The target was a bacterial protein containing a colicin E3-like ribonuclease domain. Its binding site consisted mostly of loops and strands, with basic side chains alongside a hydrophobic patch.

Target sequence: MSPVGRTNDDWLGSQVKVNRKGNSRWRNAEGSRLYEWDSTHGHIEAYNKRGHHVGVLDSETGQLIGAAVKGRSIDV

Starting binder, a nanobody (VHH): EVQLVESGGGLVQPGGSLRLSCAASGFTISSYYMSWVRQAPGKGLEWIGEIKKDGSTKYNPSLKSLVTISRDNSKNTLYLQMNSLRAEDTATYYCTADDDYGTPGFLGFEYWGQGTTVTVSS

Here is the predicted structure of the unmutated complex.
Amino acid sequence: MSPVGRTNDDWLGSQVKVNRKGNSRWRNAEGSRLYEWDSTHGHIEAYNKRGHHVGVLDSETGQLIGAAVKGRSIDV
Amino acid sequence: EVQLVESGGGLVQPGGSLRLSCAASGFTISSYYMSWVRQAPGKGLEWIGEIKKDGSTKYNPSLKSLVTISRDNSKNTLYLQMNSLRAEDTATYYCTADDDYGTPGFLGFEYWGQGTTVTVSS
Repeated sequence: MSPVGRTNDDWLGSQVKVNRKGNSRWRNAEGSRLYEWDSTHGHIEAYNKRGHHVGVLDSETGQLIGAAVKGRSIDV
Repeated sequence: EVQLVESGGGLVQPGGSLRLSCAASGFTISSYYMSWVRQAPGKGLEWIGEIKKDGSTKYNPSLKSLVTISRDNSKNTLYLQMNSLRAEDTATYYCTADDDYGTPGFLGFEYWGQGTTVTVSS
């Protein structure tokens, strides 16, 4: 199946984009949460400041829609 | 290994009360923000409330008159007291933990239990 793209004015658009190489990443204002786009499902993967997964967020509202997946992490 | 194990769910009549427990292992609950979250059949996740590291609580405004969150640090156990239960309170109830819950809004939790099911039926 084709990847799901982001939409204009989605929830991630209100977050701070992180200047980095590799996968695009966003953060909240205080840096306590990191976000990456899940193009397979059209959702947002959320992580804590240590890079551990904390849940799945809705692309339009940022509302928590899924629990953390044990062992899922990103480099921080 | 971090584990959260909920218990105390079951069948209860409308107007009844129930106390859920969440036994934690692998960490000290007073060092974490502890929360309760529920999911009714076919519905999304709904945050119930939290107990912060200092013991203060915060609740979902729509539920705060019906629930009380407490903990017993000597037993490393979190509790949810629910009163005046209604059919719409039928859900799976999850215990959650996160060491950094200082952001505005409800943004997920690192540790989740398996859930305990509460059914409110006449």

Residues are numbered sequentially along each chain, not by an antibody scheme. All structures and changes in binding were predicted, and none was measured.

The starting nanobody engaged the site mainly through its CDR3 loop, where all the mutations below lay. Binder D98 formed a salt bridge with target R33, D99 and E110 with target R50, and D100 with target K49. Framework residues L45 and W112 rested against target L64 and nearby residues.

## Variant 1: F109I

Introducing F109I into the binder greatly decreased its predicted affinity. Binder F109 had made a backbone-to-backbone hydrogen bond with V54, in a target strand, but the variant could not be placed reliably on the target. Isoleucine offers the same backbone groups, so the missing ring or the added β-branch was the likelier cause.

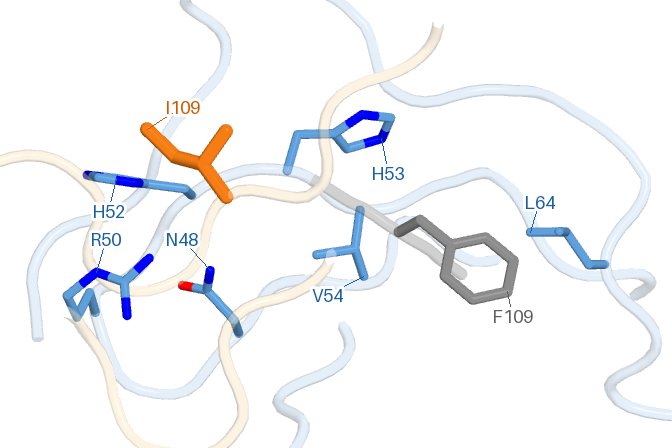
F109I overlaid on the lead's pose, with the old side chain gray, the new one orange and target residues, including V54 and L64, blue. Only one of the repeated predictions is pictured each time, with dashes for its possible hydrogen bonds; some don't hold up in repeat predictions, and the text doesn't count them.

## Variant 2: F106Q

The computation for F106Q gave essentially unaltered binding. Binder F106 had packed against target L64, whereas glutamine only grazed target L57 and G62. The aromatic contact thus seemed dispensable, but with nothing gained, the starting design remained the current lead.

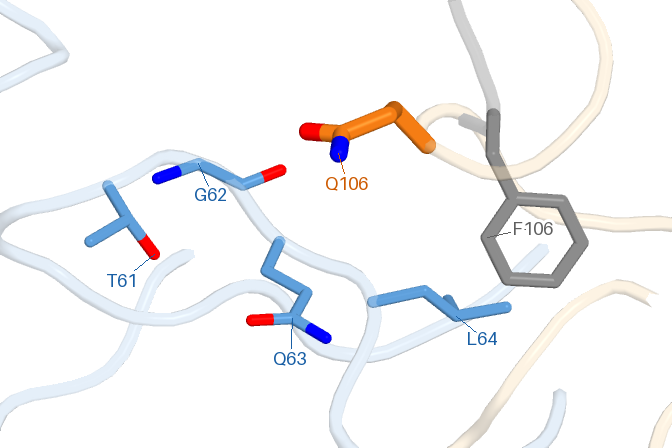
F106Q beside target T61, G62, Q63 and L64.

## Variant 3: D99Q

Taken on its own, D99Q appeared neutral for predicted binding and was not kept. Glutamine lay against target R50 without the aspartate's salt bridge, while binder D100 gained a salt bridge to that arginine. The neighboring acid may have compensated for the lost charge.

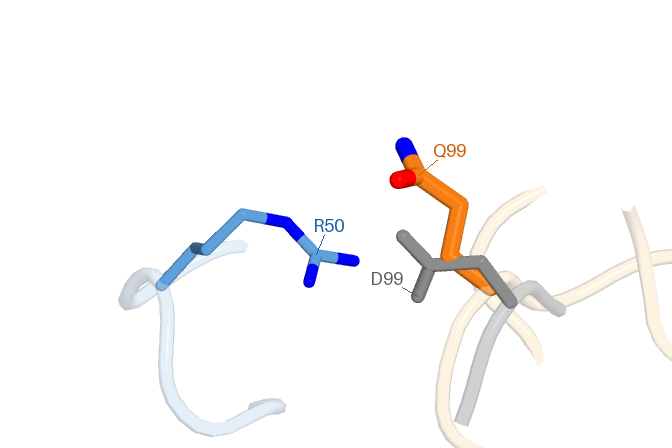
D99Q beside target R50.

## Variant 4: G108R+E110R

When placed in the current lead, G108R+E110R was predicted to be highly unfavorable to binding. The backbone of binder G108 had hydrogen-bonded to target R33, while E110 had bridged to target R50 and hydrogen-bonded to N48 and H52. No dependable complex emerged. Adding arginines near a basic surface plausibly caused repulsion and crowding, although their separate effects were unknown.

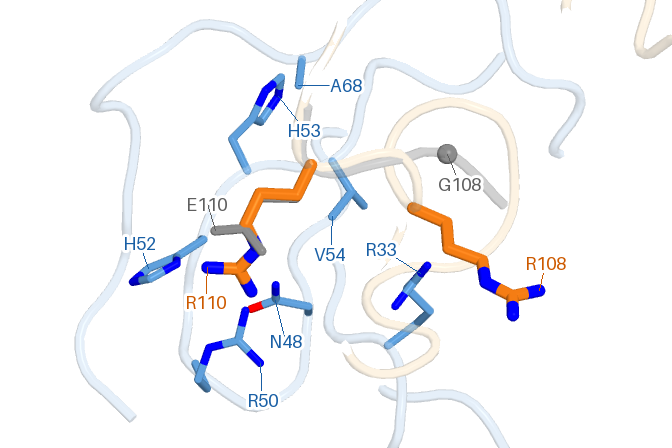
G108R+E110R overlaid on the lead's pose, near target R33, N48, R50 and H52.

## Variant 5: D99T

Introducing D99T sharply lowered the modelled affinity and left the binder's position uncertain. Loss of the salt bridge to target R50 was an insufficient explanation, because glutamine had given it up harmlessly. Threonine branches close to the backbone and may have disturbed the shape of the loop.

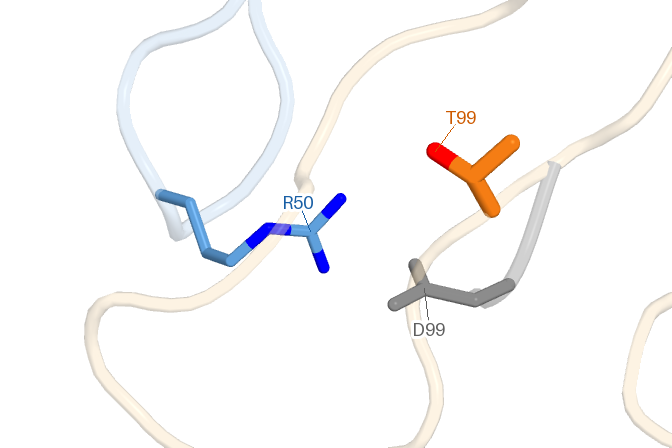
D99T overlaid on the lead's pose, near target R50.

## Variant 6: F106N+L107G

For F106N+L107G, the computation gave tighter binding, and this variant became the current lead. Binder residue 106 exchanged its packing against target L64 for contact with G62 and Q63, including a hydrogen bond to the G62 backbone. Binder residue 107 lost its backbone hydrogen bond to target R33 and only brushed the surface. Glycine may have let the loop settle so that asparagine could find a partner, but neither mutation could be credited separately.

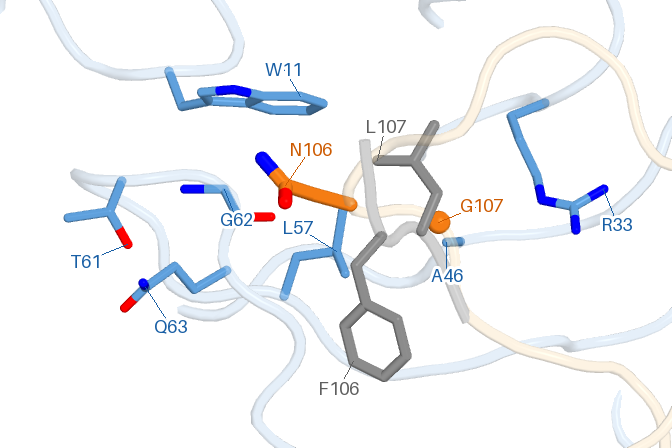
F106N+L107G among target R33, L57, G62 and Q63.

## Variant 7: N106R+F109D

Taken as a pair, N106R+F109D appeared to disfavor predicted binding strongly. In the current lead, binder N106 hydrogen-bonded to target G62, and F109 both paired with target V54 and touched L64. The variant had no trustworthy binding geometry. Placing a carboxylate by hydrophobic residues was probably costly, though the long arginine could also have contributed.

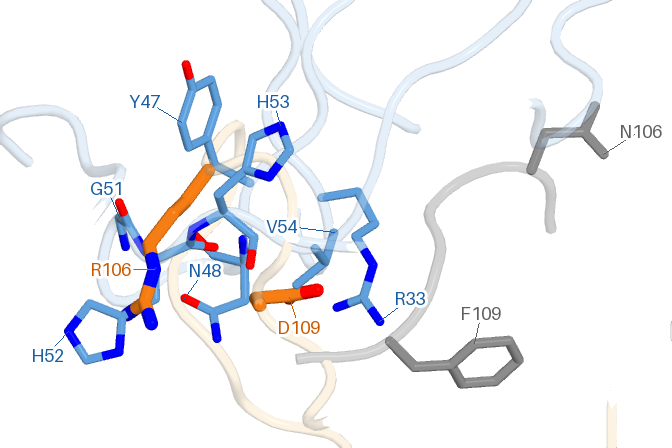
N106R+F109D overlaid on the lead's pose, near target R33, N48, H52 and V54.

## Variant 8: D99E+F109Y

In the current lead, D99E+F109Y seemed favorable to modelled binding, and both mutations were carried forward. Binder E99 kept the salt bridge to target R50, and Y109 kept the backbone bond to target V54, though it no longer packed against L64. These conservative changes preserved an acid and an aromatic ring. The contacts did not explain the gain or show which mutation supplied it.

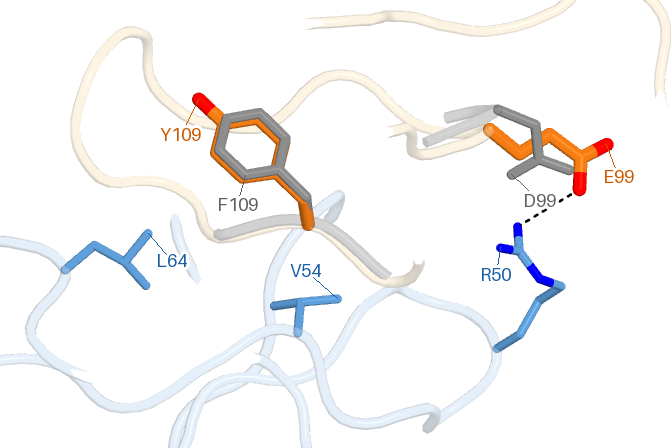
D99E+F109Y beside target R50, V54 and L64.

## Variant 9: E99T+Y109R

Introducing E99T+Y109R greatly reduced the expected affinity. The pair replaced the acid facing target R50 and the aromatic residue paired with target V54, and no reliable arrangement was found. Threonine at binder position 99 had already been damaging alone, so the result said little about the arginine.

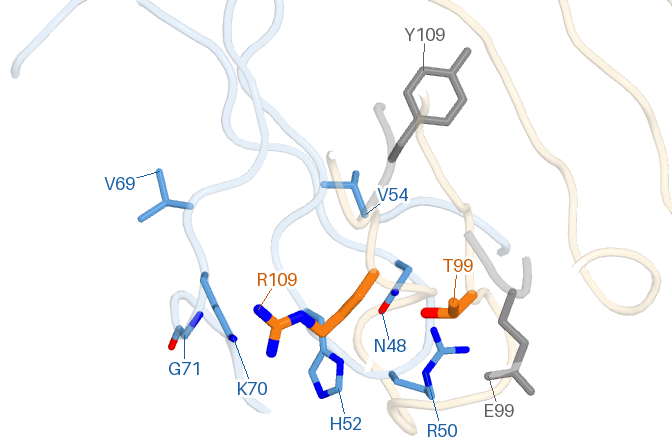
E99T+Y109R overlaid on the lead's pose, near target R50, H52 and V54.

## Variant 10: D98E+E99R

The calculation for D98E+E99R gave far weaker binding. Binder D98 and E99 had formed salt bridges with target R33 and R50, respectively, whereas the variant's placement was unresolved. Reversing a charge opposite R50 was a plausible liability, and lengthening the acid at 98 might have misaligned it with R33.

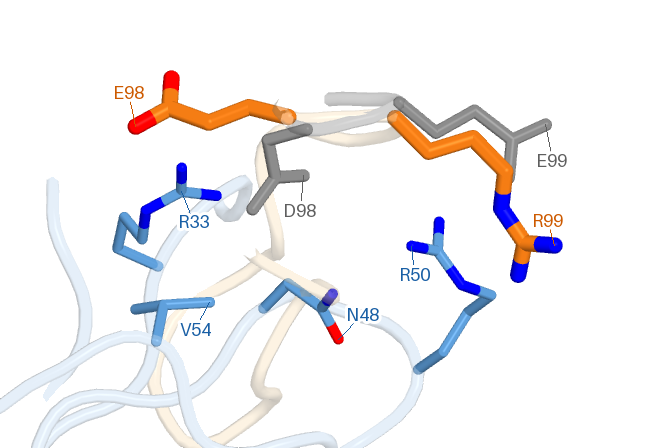
D98E+E99R overlaid on the lead's pose, near target R33, N48 and R50.

## Variant 11: D98M+N106F

Taken together, D98M+N106F appeared to disfavor computed binding. Methionine scarcely reached target R33, the aspartate's former salt-bridge partner, and phenylalanine lay against target G62 and Q63 without the asparagine's hydrogen bond. Elsewhere, binder E110 gained a bridge to R33 but left target H52, and binder Y101 lost its backbone bond to target S32. The rearrangement apparently did not repay the polar contacts lost.

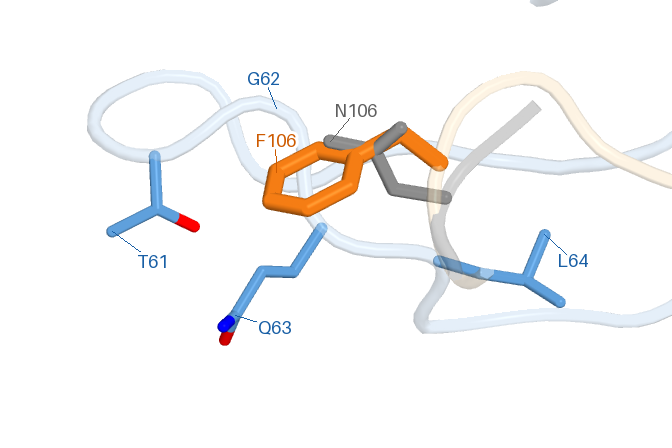
N106F beside target T61, G62, Q63 and L64.

## Variant 12: E99R

Placed in the current lead, E99R seemed unfavorable to predicted binding. Arginine still touched target R50 but could not form the salt bridge, and binder N106 lost its hydrogen bond to target G62. The penalty was milder than in variant 10, suggesting that D98E had added to the damage there despite conserving the charge.

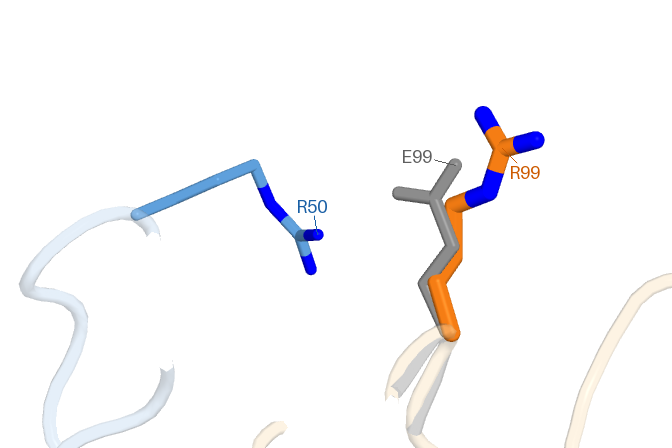
E99R beside target R50.

## Variant 13: N106F+G107F

Introducing N106F+G107F decreased the predicted affinity. In the current lead, the backbone of binder residue 107 had regained its hydrogen bond to target R33, and phenylalanine preserved it. Binder F106 touched target Q63 but lost both the packing and the hydrogen bond at G62. Either that loss or the added bulk at 107 could have been responsible.

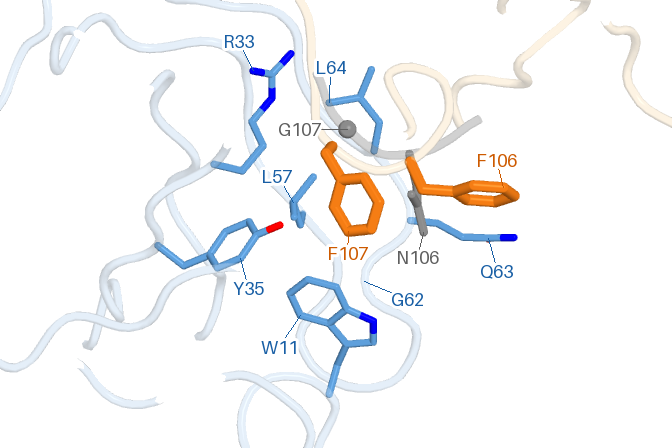
N106F+G107F among target R33, Y35, G62 and Q63.

## Variant 14: G107V

For G107V, the computed result was weaker binding. Valine rested against target R33, replacing the backbone hydrogen bond that glycine had made. Leucine and phenylalanine had both allowed that bond, so its loss probably reflected the constraints of β-branching more than size alone.

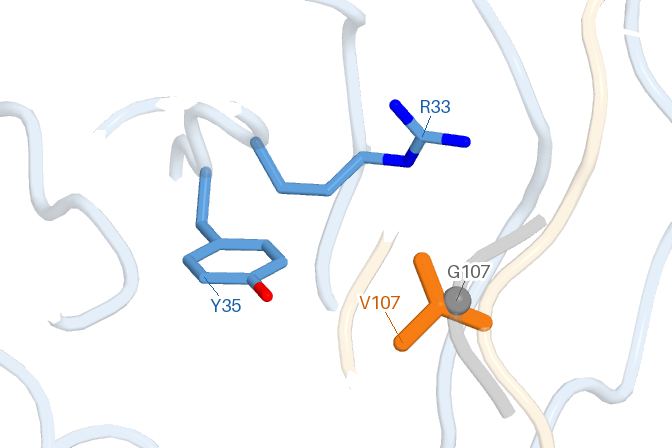
G107V beside target R33 and Y35.

## Variant 15: E99D+N106Y

As a pair, E99D+N106Y appeared to disfavor modelled binding. The shorter acid retained the salt bridge to target R50, while tyrosine contacted target G62 and Q63 without hydrogen-bonding to G62. An aromatic residue at binder position 106 had again accompanied a decline, although shortening residue 99 might also have mattered.

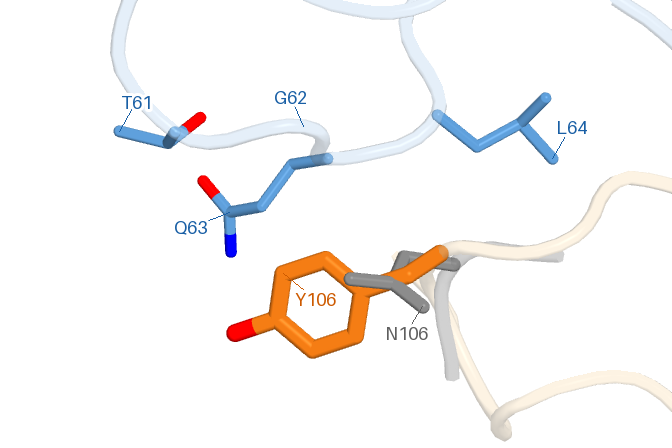
N106Y beside target T61, G62, Q63 and L64.

## Variant 16: G108I+E110Y

When added to the current lead, G108I+E110Y was predicted to be very unfavorable to binding, and no credible complex was obtained. Isoleucine may have crowded the point where the binder backbone met target R33, and tyrosine removed the carboxylate that engaged target N48, R50 and H52. Unlike variant 4, this pair introduced no basic residue, so these positions seemed sensitive to more than added positive charge.

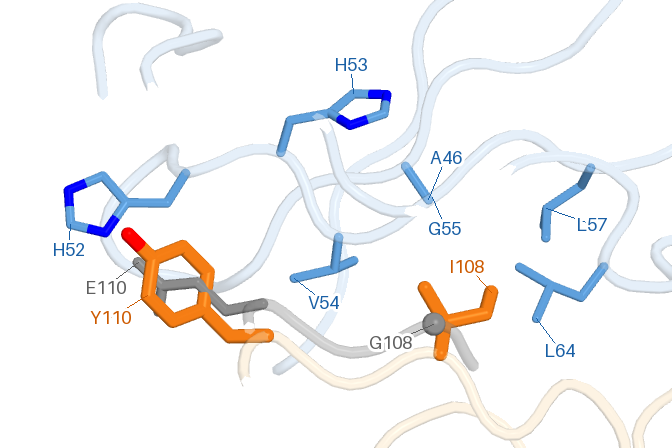
G108I+E110Y overlaid on the lead's pose, near target H52, V54 and L57.

## Variant 17: Y101S

Introducing Y101S increased the predicted affinity, and the variant became the current lead. The backbone hydrogen bond of binder residue 101 moved from target S32 to R33. Binder N106 gave up its bond to target G62, gaining a hydrogen bond to N28 and a backbone bond to R33, while binder D100 shifted its packing from target K49 to S32. The smaller side chain probably acted indirectly, letting the loop gather around R33.

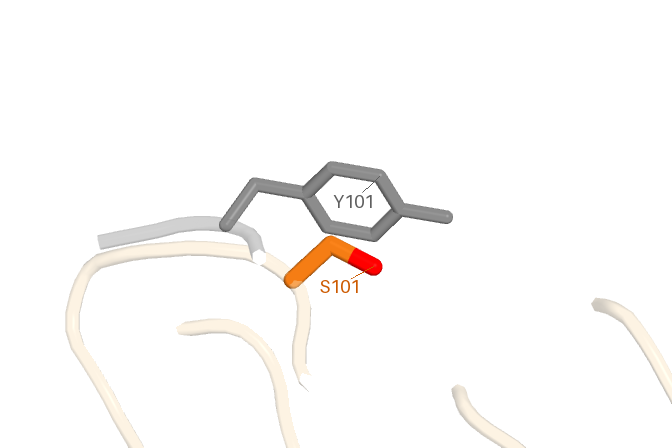
Y101S, with no target residue near enough to be drawn.

## Variant 18: Y109H

The computation for Y109H gave weaker binding. Histidine kept the backbone pairing with target V54, but binder D98 lost a hydrogen bond to target N48. Binder D100 also lost its backbone bond to target R33, although G107 gained one. The smaller, more polar ring may have supported the loop less well.

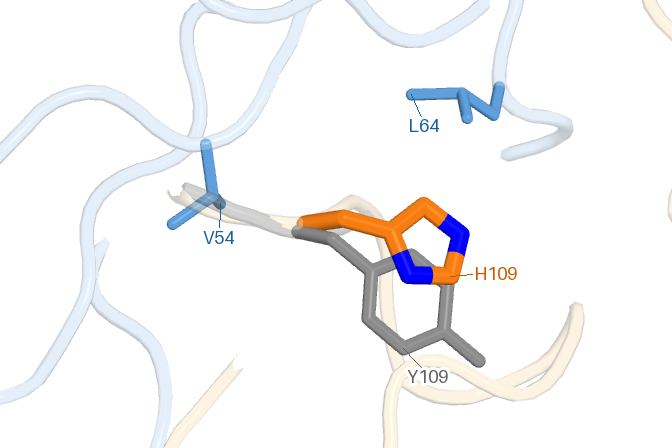
Y109H beside target V54 and L64.

## Variant 19: D98Y

Taken on its own, D98Y appeared to disfavor predicted binding severely. Tyrosine merely leaned on target R33, where aspartate had formed a salt bridge and also hydrogen-bonded to target N48. The binder shifted, and its D100 lost contacts with target S32, R33 and K49. New interactions, including a bridge from binder E110 to R33, did not compensate, suggesting that D98 helped position the whole loop.

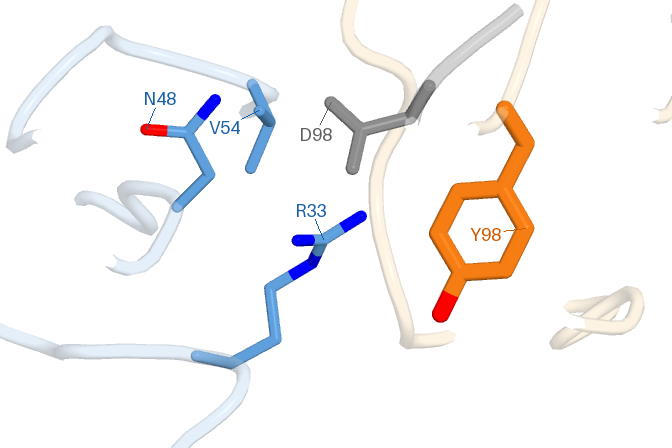
D98Y beside target R33, N48 and V54.

## The final design and the target's preferences

The best design was variant 17, which carried D99E+Y101S+F106N+L107G+F109Y and was predicted to bind far better than the starting nanobody.

Final sequence: EVQLVESGGGLVQPGGSLRLSCAASGFTISSYYMSWVRQAPGKGLEWIGEIKKDGSTKYNPSLKSLVTISRDNSKNTLYLQMNSLRAEDTATYYCTADEDSGTPGNGGYEYWGQGTTVTVSS

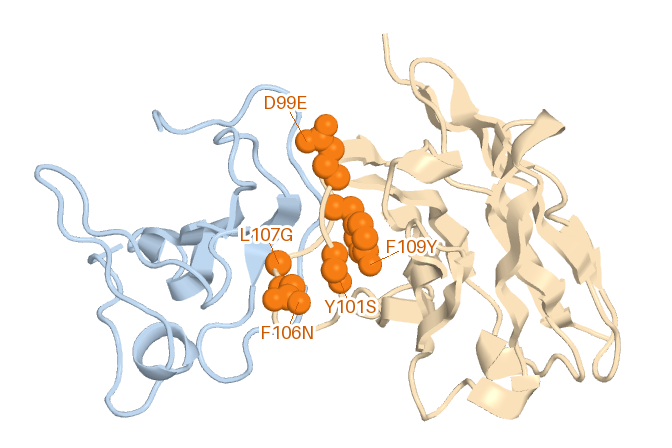
The whole final complex, with the target pale blue, the binder pale orange and the side chains that differ from the start as orange spheres.

The predictions favored an acidic CDR3 facing the target's basic residues. In the confidently modelled final complex, binder D98 engaged target R33 and N48, E99 met R50, D100 met K49, and E110 engaged N48, R50 and H52. Aspartate was preferred at 98. Position 99 accepted either acid or glutamine, but fared worse with arginine and much worse with threonine.

The predictions also favored small residues where the binder backbone approached target R33: serine at 101, the pairing of asparagine at 106 with glycine at 107, and glycine at 108, although G108 was only ever changed together with E110. Binder position 109, paired with the backbone of target V54, did best with tyrosine or phenylalanine. Framework L45 and W112 covered the region around target L64 but were never varied.

The changes to avoid, on these predictions, were new arginines opposite the basic site, β-branched residues at binder positions 99, 107 and 109, bulky replacement of the G108 and E110 pair, and loss of the short acidic side chain at 98.